A binder for the DUF2969 domain-containing protein from Lacticaseibacillus must cover a chemically mixed surface. The site runs along a helix that is acidic at one end and carries nonpolar side chains and a histidine farther on, beside strands that add leucine and methionine. The problem is to bury the nonpolar groups while leaving the polar ones with water or a suitable partner.

The target sequence is: MSKEQKVKLTMADEQRGGQTVSVLNMGRQELGYIRTDGDRFVAVVSGSEETDRFKTEDDAVSFLIATFHLHQH

The starting design, a helical minibinder of 93 residues, is: NSEAEEAESEEERLLFERAELFEREFDESDDDDEKDLLAILAIAMYMILVIKPKNREARKNLKEIAEKVEEGDGYSEILRRLVESARRKLRNQ

All structures and outcomes here are computed, and none reflects a measured affinity.

In the starting model, the binder's helix 2 lays I40, L41, A44, M45 and I48 against the target helix. Binder helix 1 meets target H69 and L70, while helix 4 presents basic side chains to target E57, D58 and D59. Each trial alters the current lead, initially the starting design, and is compared with it. Residues belong to the binder unless marked as the target's.

Trial 1 substitutes L to W at position 15, where the leucine rests against target L70. The variant ranks lower and is set aside. W15 reaches target A66 as well as L70, but E11 loses its contact with target L70, and R18 its hydrogen bond to the backbone of target H69. The bulky indole probably shifts helix 1 at its neighbours' expense.

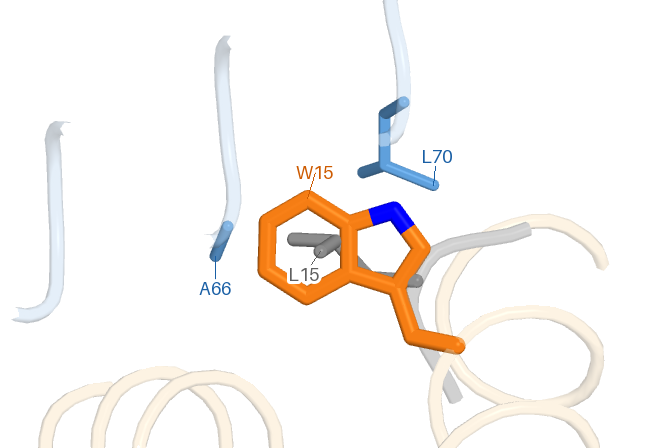
L to W at position 15, with the old side chain in gray, the new one in orange, and target A66 and L70 in blue. Throughout, dashed lines are the polar contacts of just the one model drawn; the text follows the consensus of the predictions, so the two can differ.

Trial 2 changes the same leucine, beside target L70, from L to S at position 15. Predicted binding is essentially unchanged, and the current lead stays. Serine only grazes target L70, and K52 leaves target F54. Position 15 appears to tolerate a loss of bulk more readily than a gain.

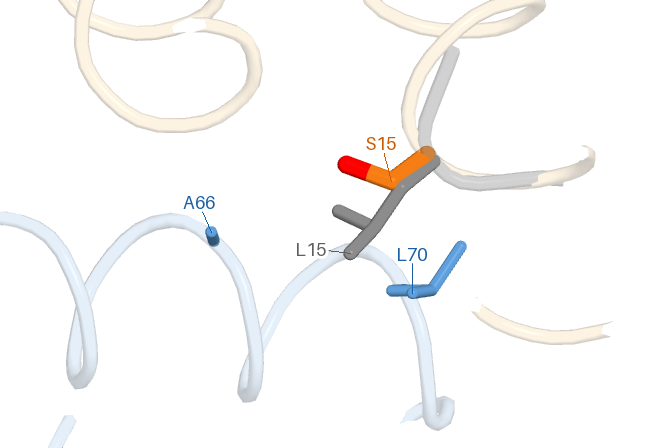
L to S at position 15, with target A66 and L70.

Trial 3 combines R to K at position 18 with K to G at position 54. R18 hydrogen-bonds to the backbone of target H69 and lies against target H73, whereas K54, in a loop, has no lasting target contact. Predicted affinity increases, and both substitutions enter the current lead. K18 settles against target L70, G54 remains off the interface, and K52 parts from target F54. Lysine may fit better, or glycine may relax the loop, but their effects cannot be separated.

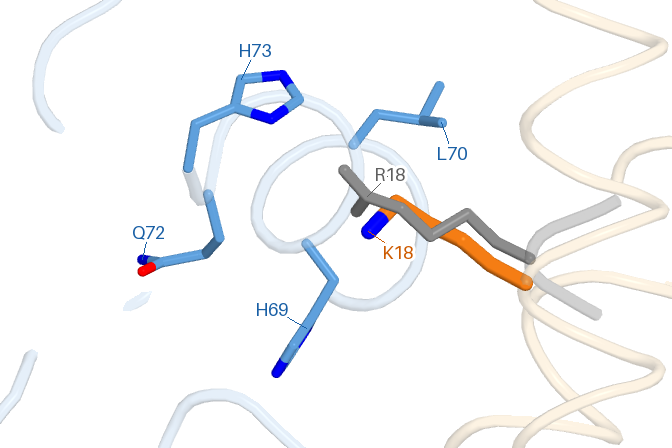
R to K at position 18, with target H69, L70, Q72 and H73.

Trial 4 substitutes E to D at position 11, in helix 1, where the glutamate touches target L70 and approaches the like charge of target E50. The change is predicted to be harmless, but is not kept. Aspartate still touches target L70 and no longer lies close to the target's acid. Shortening the side chain while retaining its charge apparently achieves little.

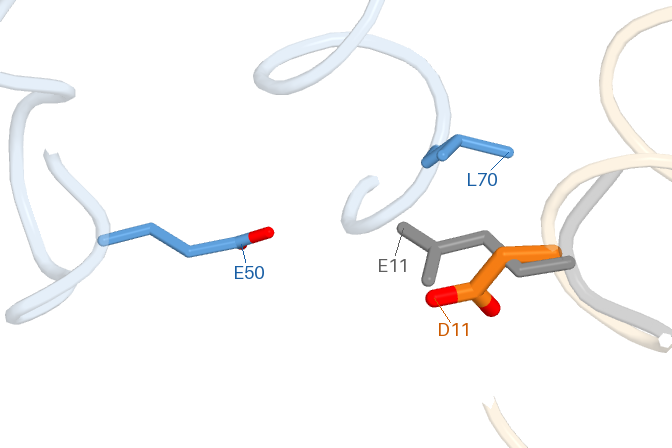
E to D at position 11, with target E50 and L70.

Trial 5 pairs I to L at position 40 with R to Y at position 81. I40 contacts target L9, and R81 forms salt bridges with target E57 and D58. The pair is predicted to destabilize the complex and is dropped. L40 touches target L9 and I65, while Y81 hydrogen-bonds to target E57 and the backbone of target D58. Farther away, E11, L14 and L15 lose contact with target L70. Giving up a positive charge beside the acids is a plausible cost, although neither substitution is tested alone.

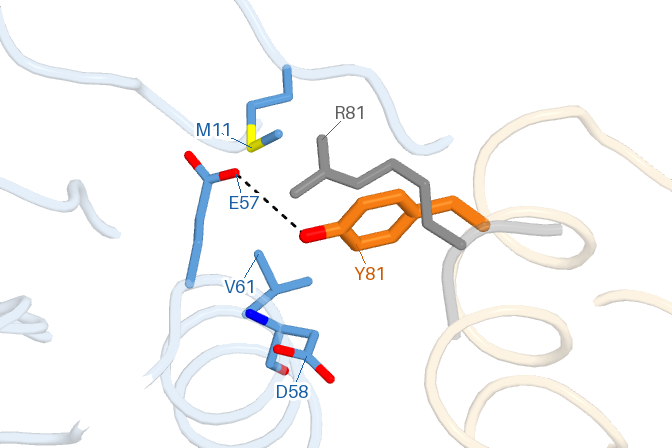
R to Y at position 81, with target M11, E57, D58 and V61.

Trial 6 substitutes A to F at position 44, where the alanine methyl sits against target S62 and I65. Predicted binding is greatly reduced, and alanine stays. The variant cannot be placed reliably on the target, so its contacts are unknown. The helices probably approach too closely here to admit a phenyl ring.

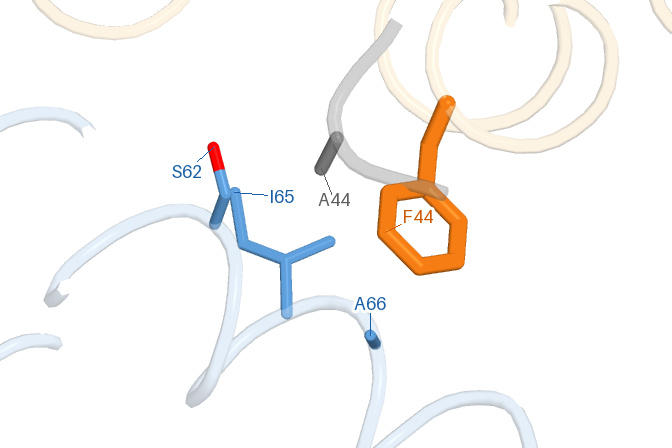
A to F at position 44, with target S62, I65 and A66.

Trial 7 makes F to K at position 22 and S to H at position 85. F22, in helix 1, has no consistent target partner, and S85, in helix 4, touches target D58. The variant ranks far lower and is discarded. K22 meets target H69, while H85 contacts target T56, D58 and D59, hydrogen-bonding to the last. However, E11 and L14 lose target L70. The new contacts may come at the price of a poorer overall fit, for which either substitution could be responsible.

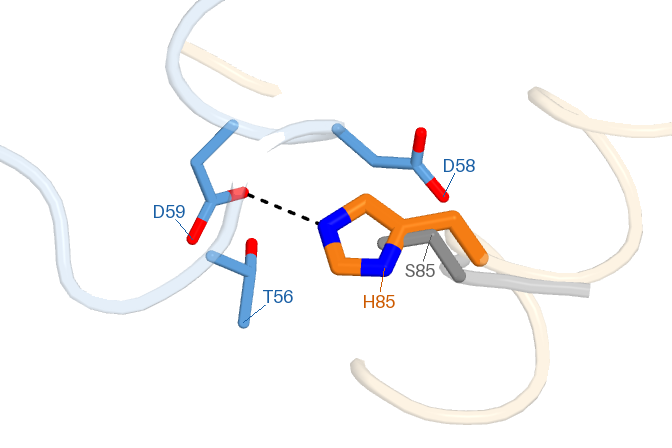
S to H at position 85, with target T56, D58 and D59.

Trial 8 substitutes E to R at position 11, replacing the glutamate that lies on target L70 near target E50. The change is predicted to be helpful and joins the current lead. R11 keeps the contact with target L70, and S85 gains a hydrogen bond to target D58. No salt bridge to target E50 appears, so the likely benefit is a longer-range attraction in place of repulsion, which aspartate could not supply.

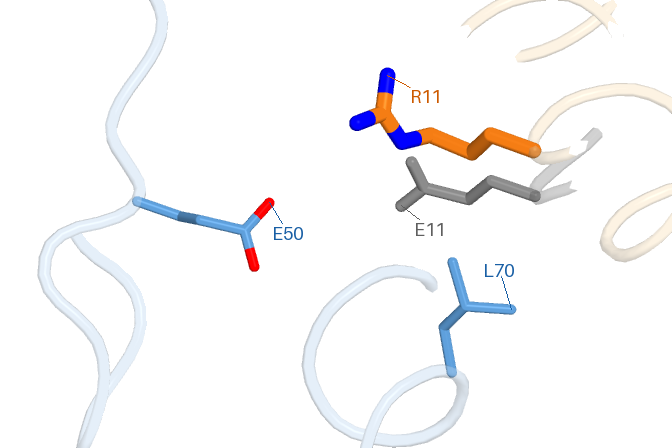
E to R at position 11, with target E50 and L70.

Trial 9 combines K to A at position 18 with I to V at position 78. K18 now touches target L70 and hydrogen-bonds to the backbone of target H73, while I78, in helix 4, covers target strand residues L9 and T10. Predicted affinity decreases sharply, and neither change is kept. A18 only brushes target H69, and V78 retains target L9 alone. I40, L41 and I51 also lose contacts. Trimming both side chains seems to loosen the wider interface, though the share due to each is unknown.

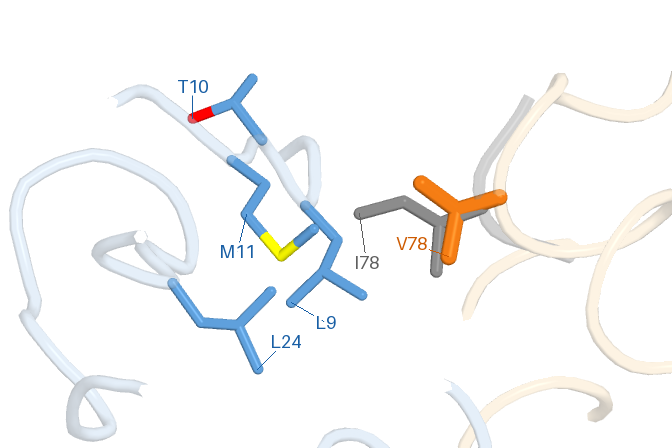
I to V at position 78, with target L9, T10, M11 and L24.

Trial 10 makes I to R at position 40 and M to T at position 47, both in helix 2. I40 lies against target L9 and I65, and M47 skims target D59 and S62. The variant ranks about level with the current lead, which stands. R40 keeps target L9 and hydrogen-bonds to the backbone of target V7, while T47 meets target S62. K52 gains a salt bridge to target D52, but S85 loses its hydrogen bond to target D58. The gains and losses may cancel.

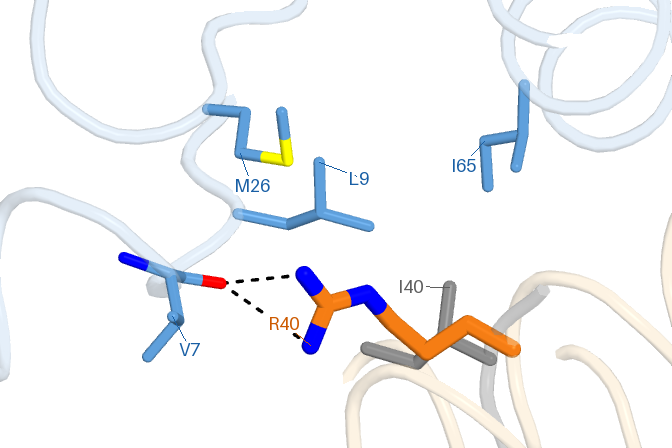
I to R at position 40, with target V7, L9, M26 and I65.

Trial 11 pairs I to Y at position 48 with S to T at position 85. I48 fits against target S62 and F63, and S85 hydrogen-bonds to target D58. The pair is predicted to be very harmful and is rejected. T85 preserves the hydrogen bond, whereas Y48 exchanges target S62 for target A66, and K18, I40 and L41 lose contacts. Tyrosine may wedge the helices apart, but a cost from threonine's added methyl cannot be excluded.

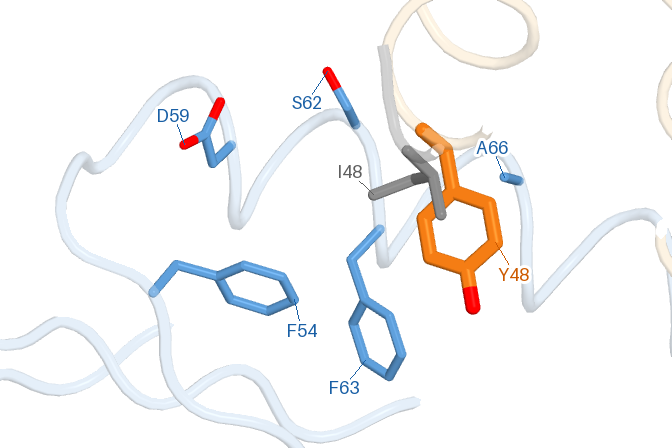
I to Y at position 48, with target F54, D59, S62, F63 and A66.

Trial 12 substitutes S to E at position 2, at the start of helix 1, where serine makes no regular contact with the target. Predicted binding is unchanged, and serine stays. Glutamate also finds no partner, as expected so far from the interface.

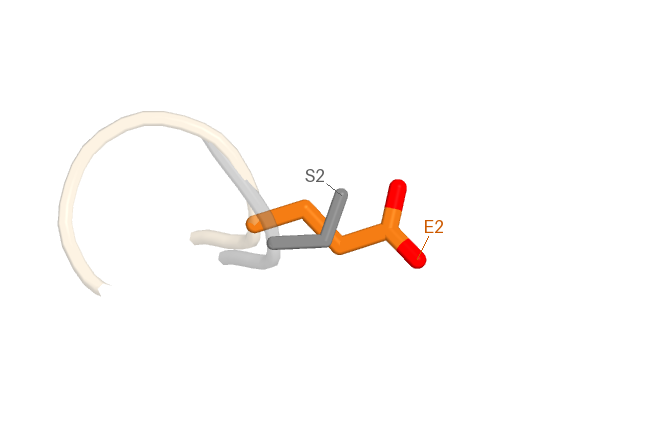
S to E at position 2, with no target residue near enough to be drawn.

Trial 13 substitutes A to M at position 44, replacing the methyl that meets target S62 and I65. The change is predicted to destabilize the complex severely and is not adopted. No dependable bound arrangement emerges. Since flexible methionine fares as poorly as aromatic phenylalanine, the limit here is probably volume.

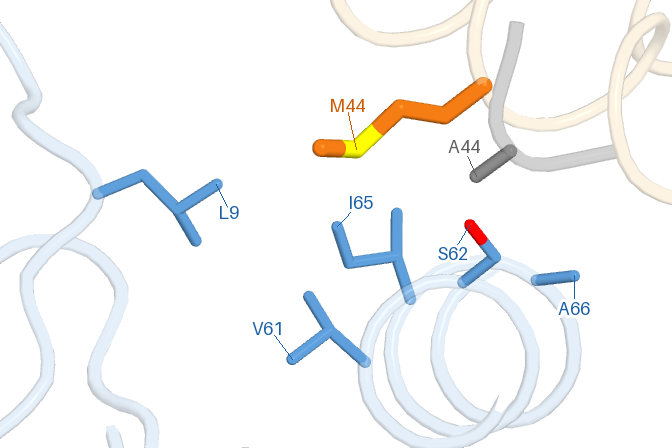
A to M at position 44, with target L9, V61, S62, I65 and A66.

Trial 14 substitutes L to S at position 41, where the leucine leans on target H69. Predicted binding is improved, and the variant becomes the current lead. S41 both touches and hydrogen-bonds to target H69. K18 moves from target L70 to this histidine and F22 joins it, while I40 loses target I65. A small hydroxyl-bearing side chain probably suits the polar imidazole and leaves room for helix 1 to close around it.

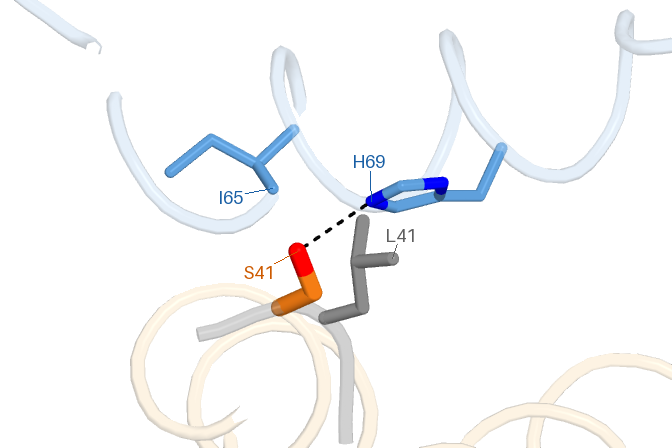
L to S at position 41, with target I65 and H69.

Trial 15 substitutes R to K at position 11, where the arginine lies along target L70. Predicted affinity holds steady, and arginine is retained. Lysine makes the same contact, and L38 picks up target M1. With the two acids ranking alike and the two bases ranking alike, charge appears to matter more here than shape.

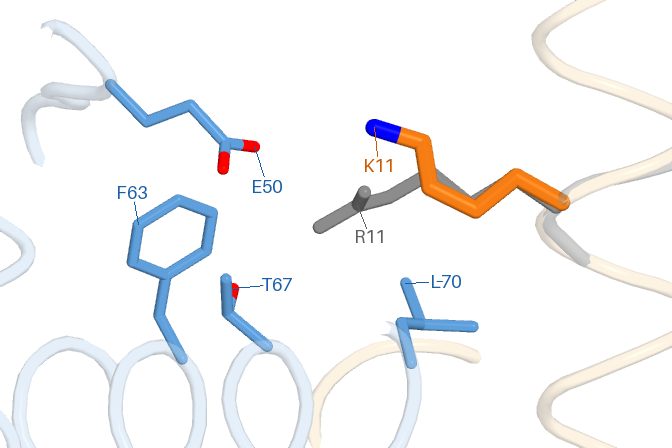
R to K at position 11, with target E50, F63, T67 and L70.

Trial 16 substitutes K to E at position 89, in helix 4, where the lysine forms a salt bridge with target D59. The reversal is predicted to be harmless, though it is not carried forward. E89 has no stable partner, and S85 and R88 release target D58. Meanwhile K18 hydrogen-bonds to the backbone of target H69, M47 meets target S62 and I48 reaches target A66. These gains may compensate, or the lost salt bridges may contribute little.

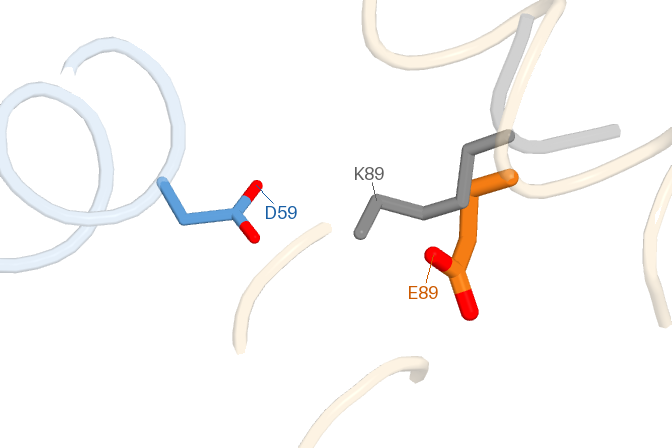
K to E at position 89, with target D59.

Trial 17 substitutes D to Q at position 31, a loop residue that pairs with the charge of target K6. The ranking is about the same, and the current lead remains. Glutamine makes no persistent target contact. A salt bridge between loops probably earns little more than it costs in lost hydration and mobility.

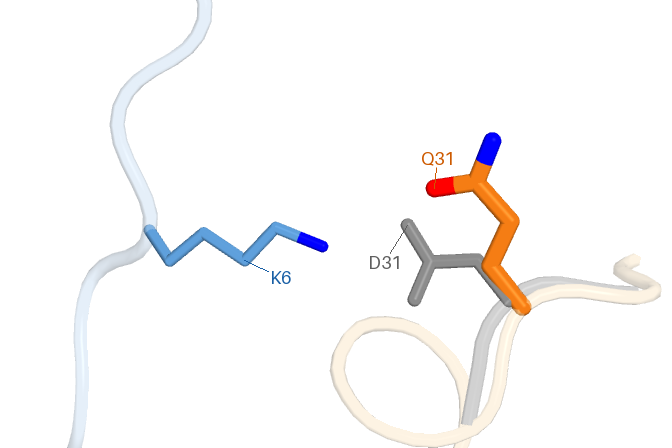
D to Q at position 31, with target K6.

Trial 18 combines L to D at position 37 with K to L at position 89. L37, in helix 2, rests on target M26, and K89 pairs with target D59. Predicted affinity decreases, and both changes are dropped. D37 trades target M26 for salt bridges with target K6 and K8, L89 has no partner, and R88 loses target D58. Because trial 16 tolerates losing the same helix 4 bridges, the missing nonpolar contact at position 37 is the likelier cause, although leucine at position 89 is not tested alone.

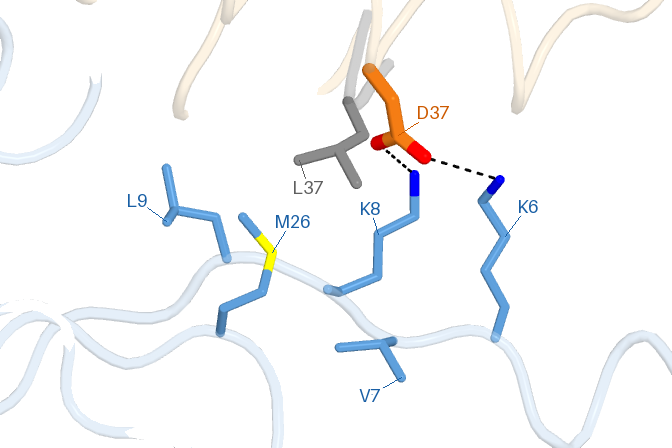
L to D at position 37, with target K6, V7, K8, L9 and M26.

The best design overall comes from trial 14 and carries E to R at position 11, R to K at position 18, L to S at position 41 and K to G at position 54. It ranks far higher than the start, and its interface is predicted with confidence.

Its sequence is: NSEAEEAESERERLLFEKAELFEREFDESDDDDEKDLLAISAIAMYMILVIKPGNREARKNLKEIAEKVEEGDGYSEILRRLVESARRKLRNQ

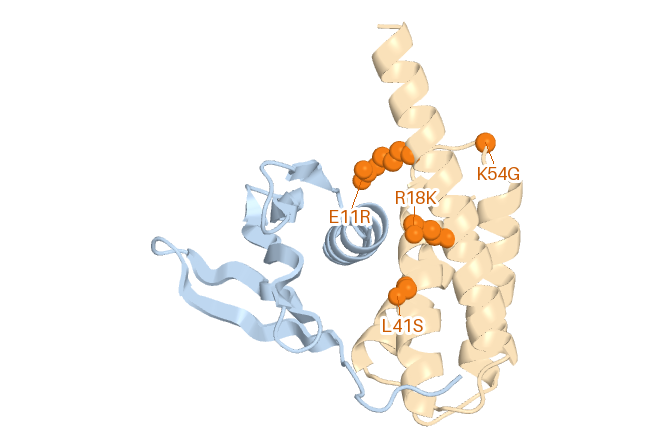
The whole final complex, with the target in pale blue, the binder in pale orange, and the side chains that differ from the start as orange spheres.

The predictions favor a binder whose helix 2 fits closely against the target helix. Position 44 needs a small side chain such as alanine opposite target S62 and I65. Around it, L37, M45, I48 and I78 supply nonpolar contact, although none is varied alone. Target H69 is better served by a small hydrogen-bonding residue at position 41 than by leucine, and position 11 favors a positive charge near target E50. K18 and G54 are supported as a pair. At the acidic end of the target helix, R81 and S85 are worth retaining, on the evidence of paired substitutions, whereas the salt bridges from positions 31 and 89 each appear dispensable.

The predictions disfavor bulk at positions 44 and 15, and probably at 48, as well as shortening positions 18 and 78 together. They also caution against valuing a new contact for its own sake, since several variants gain one locally while losing others along the interface.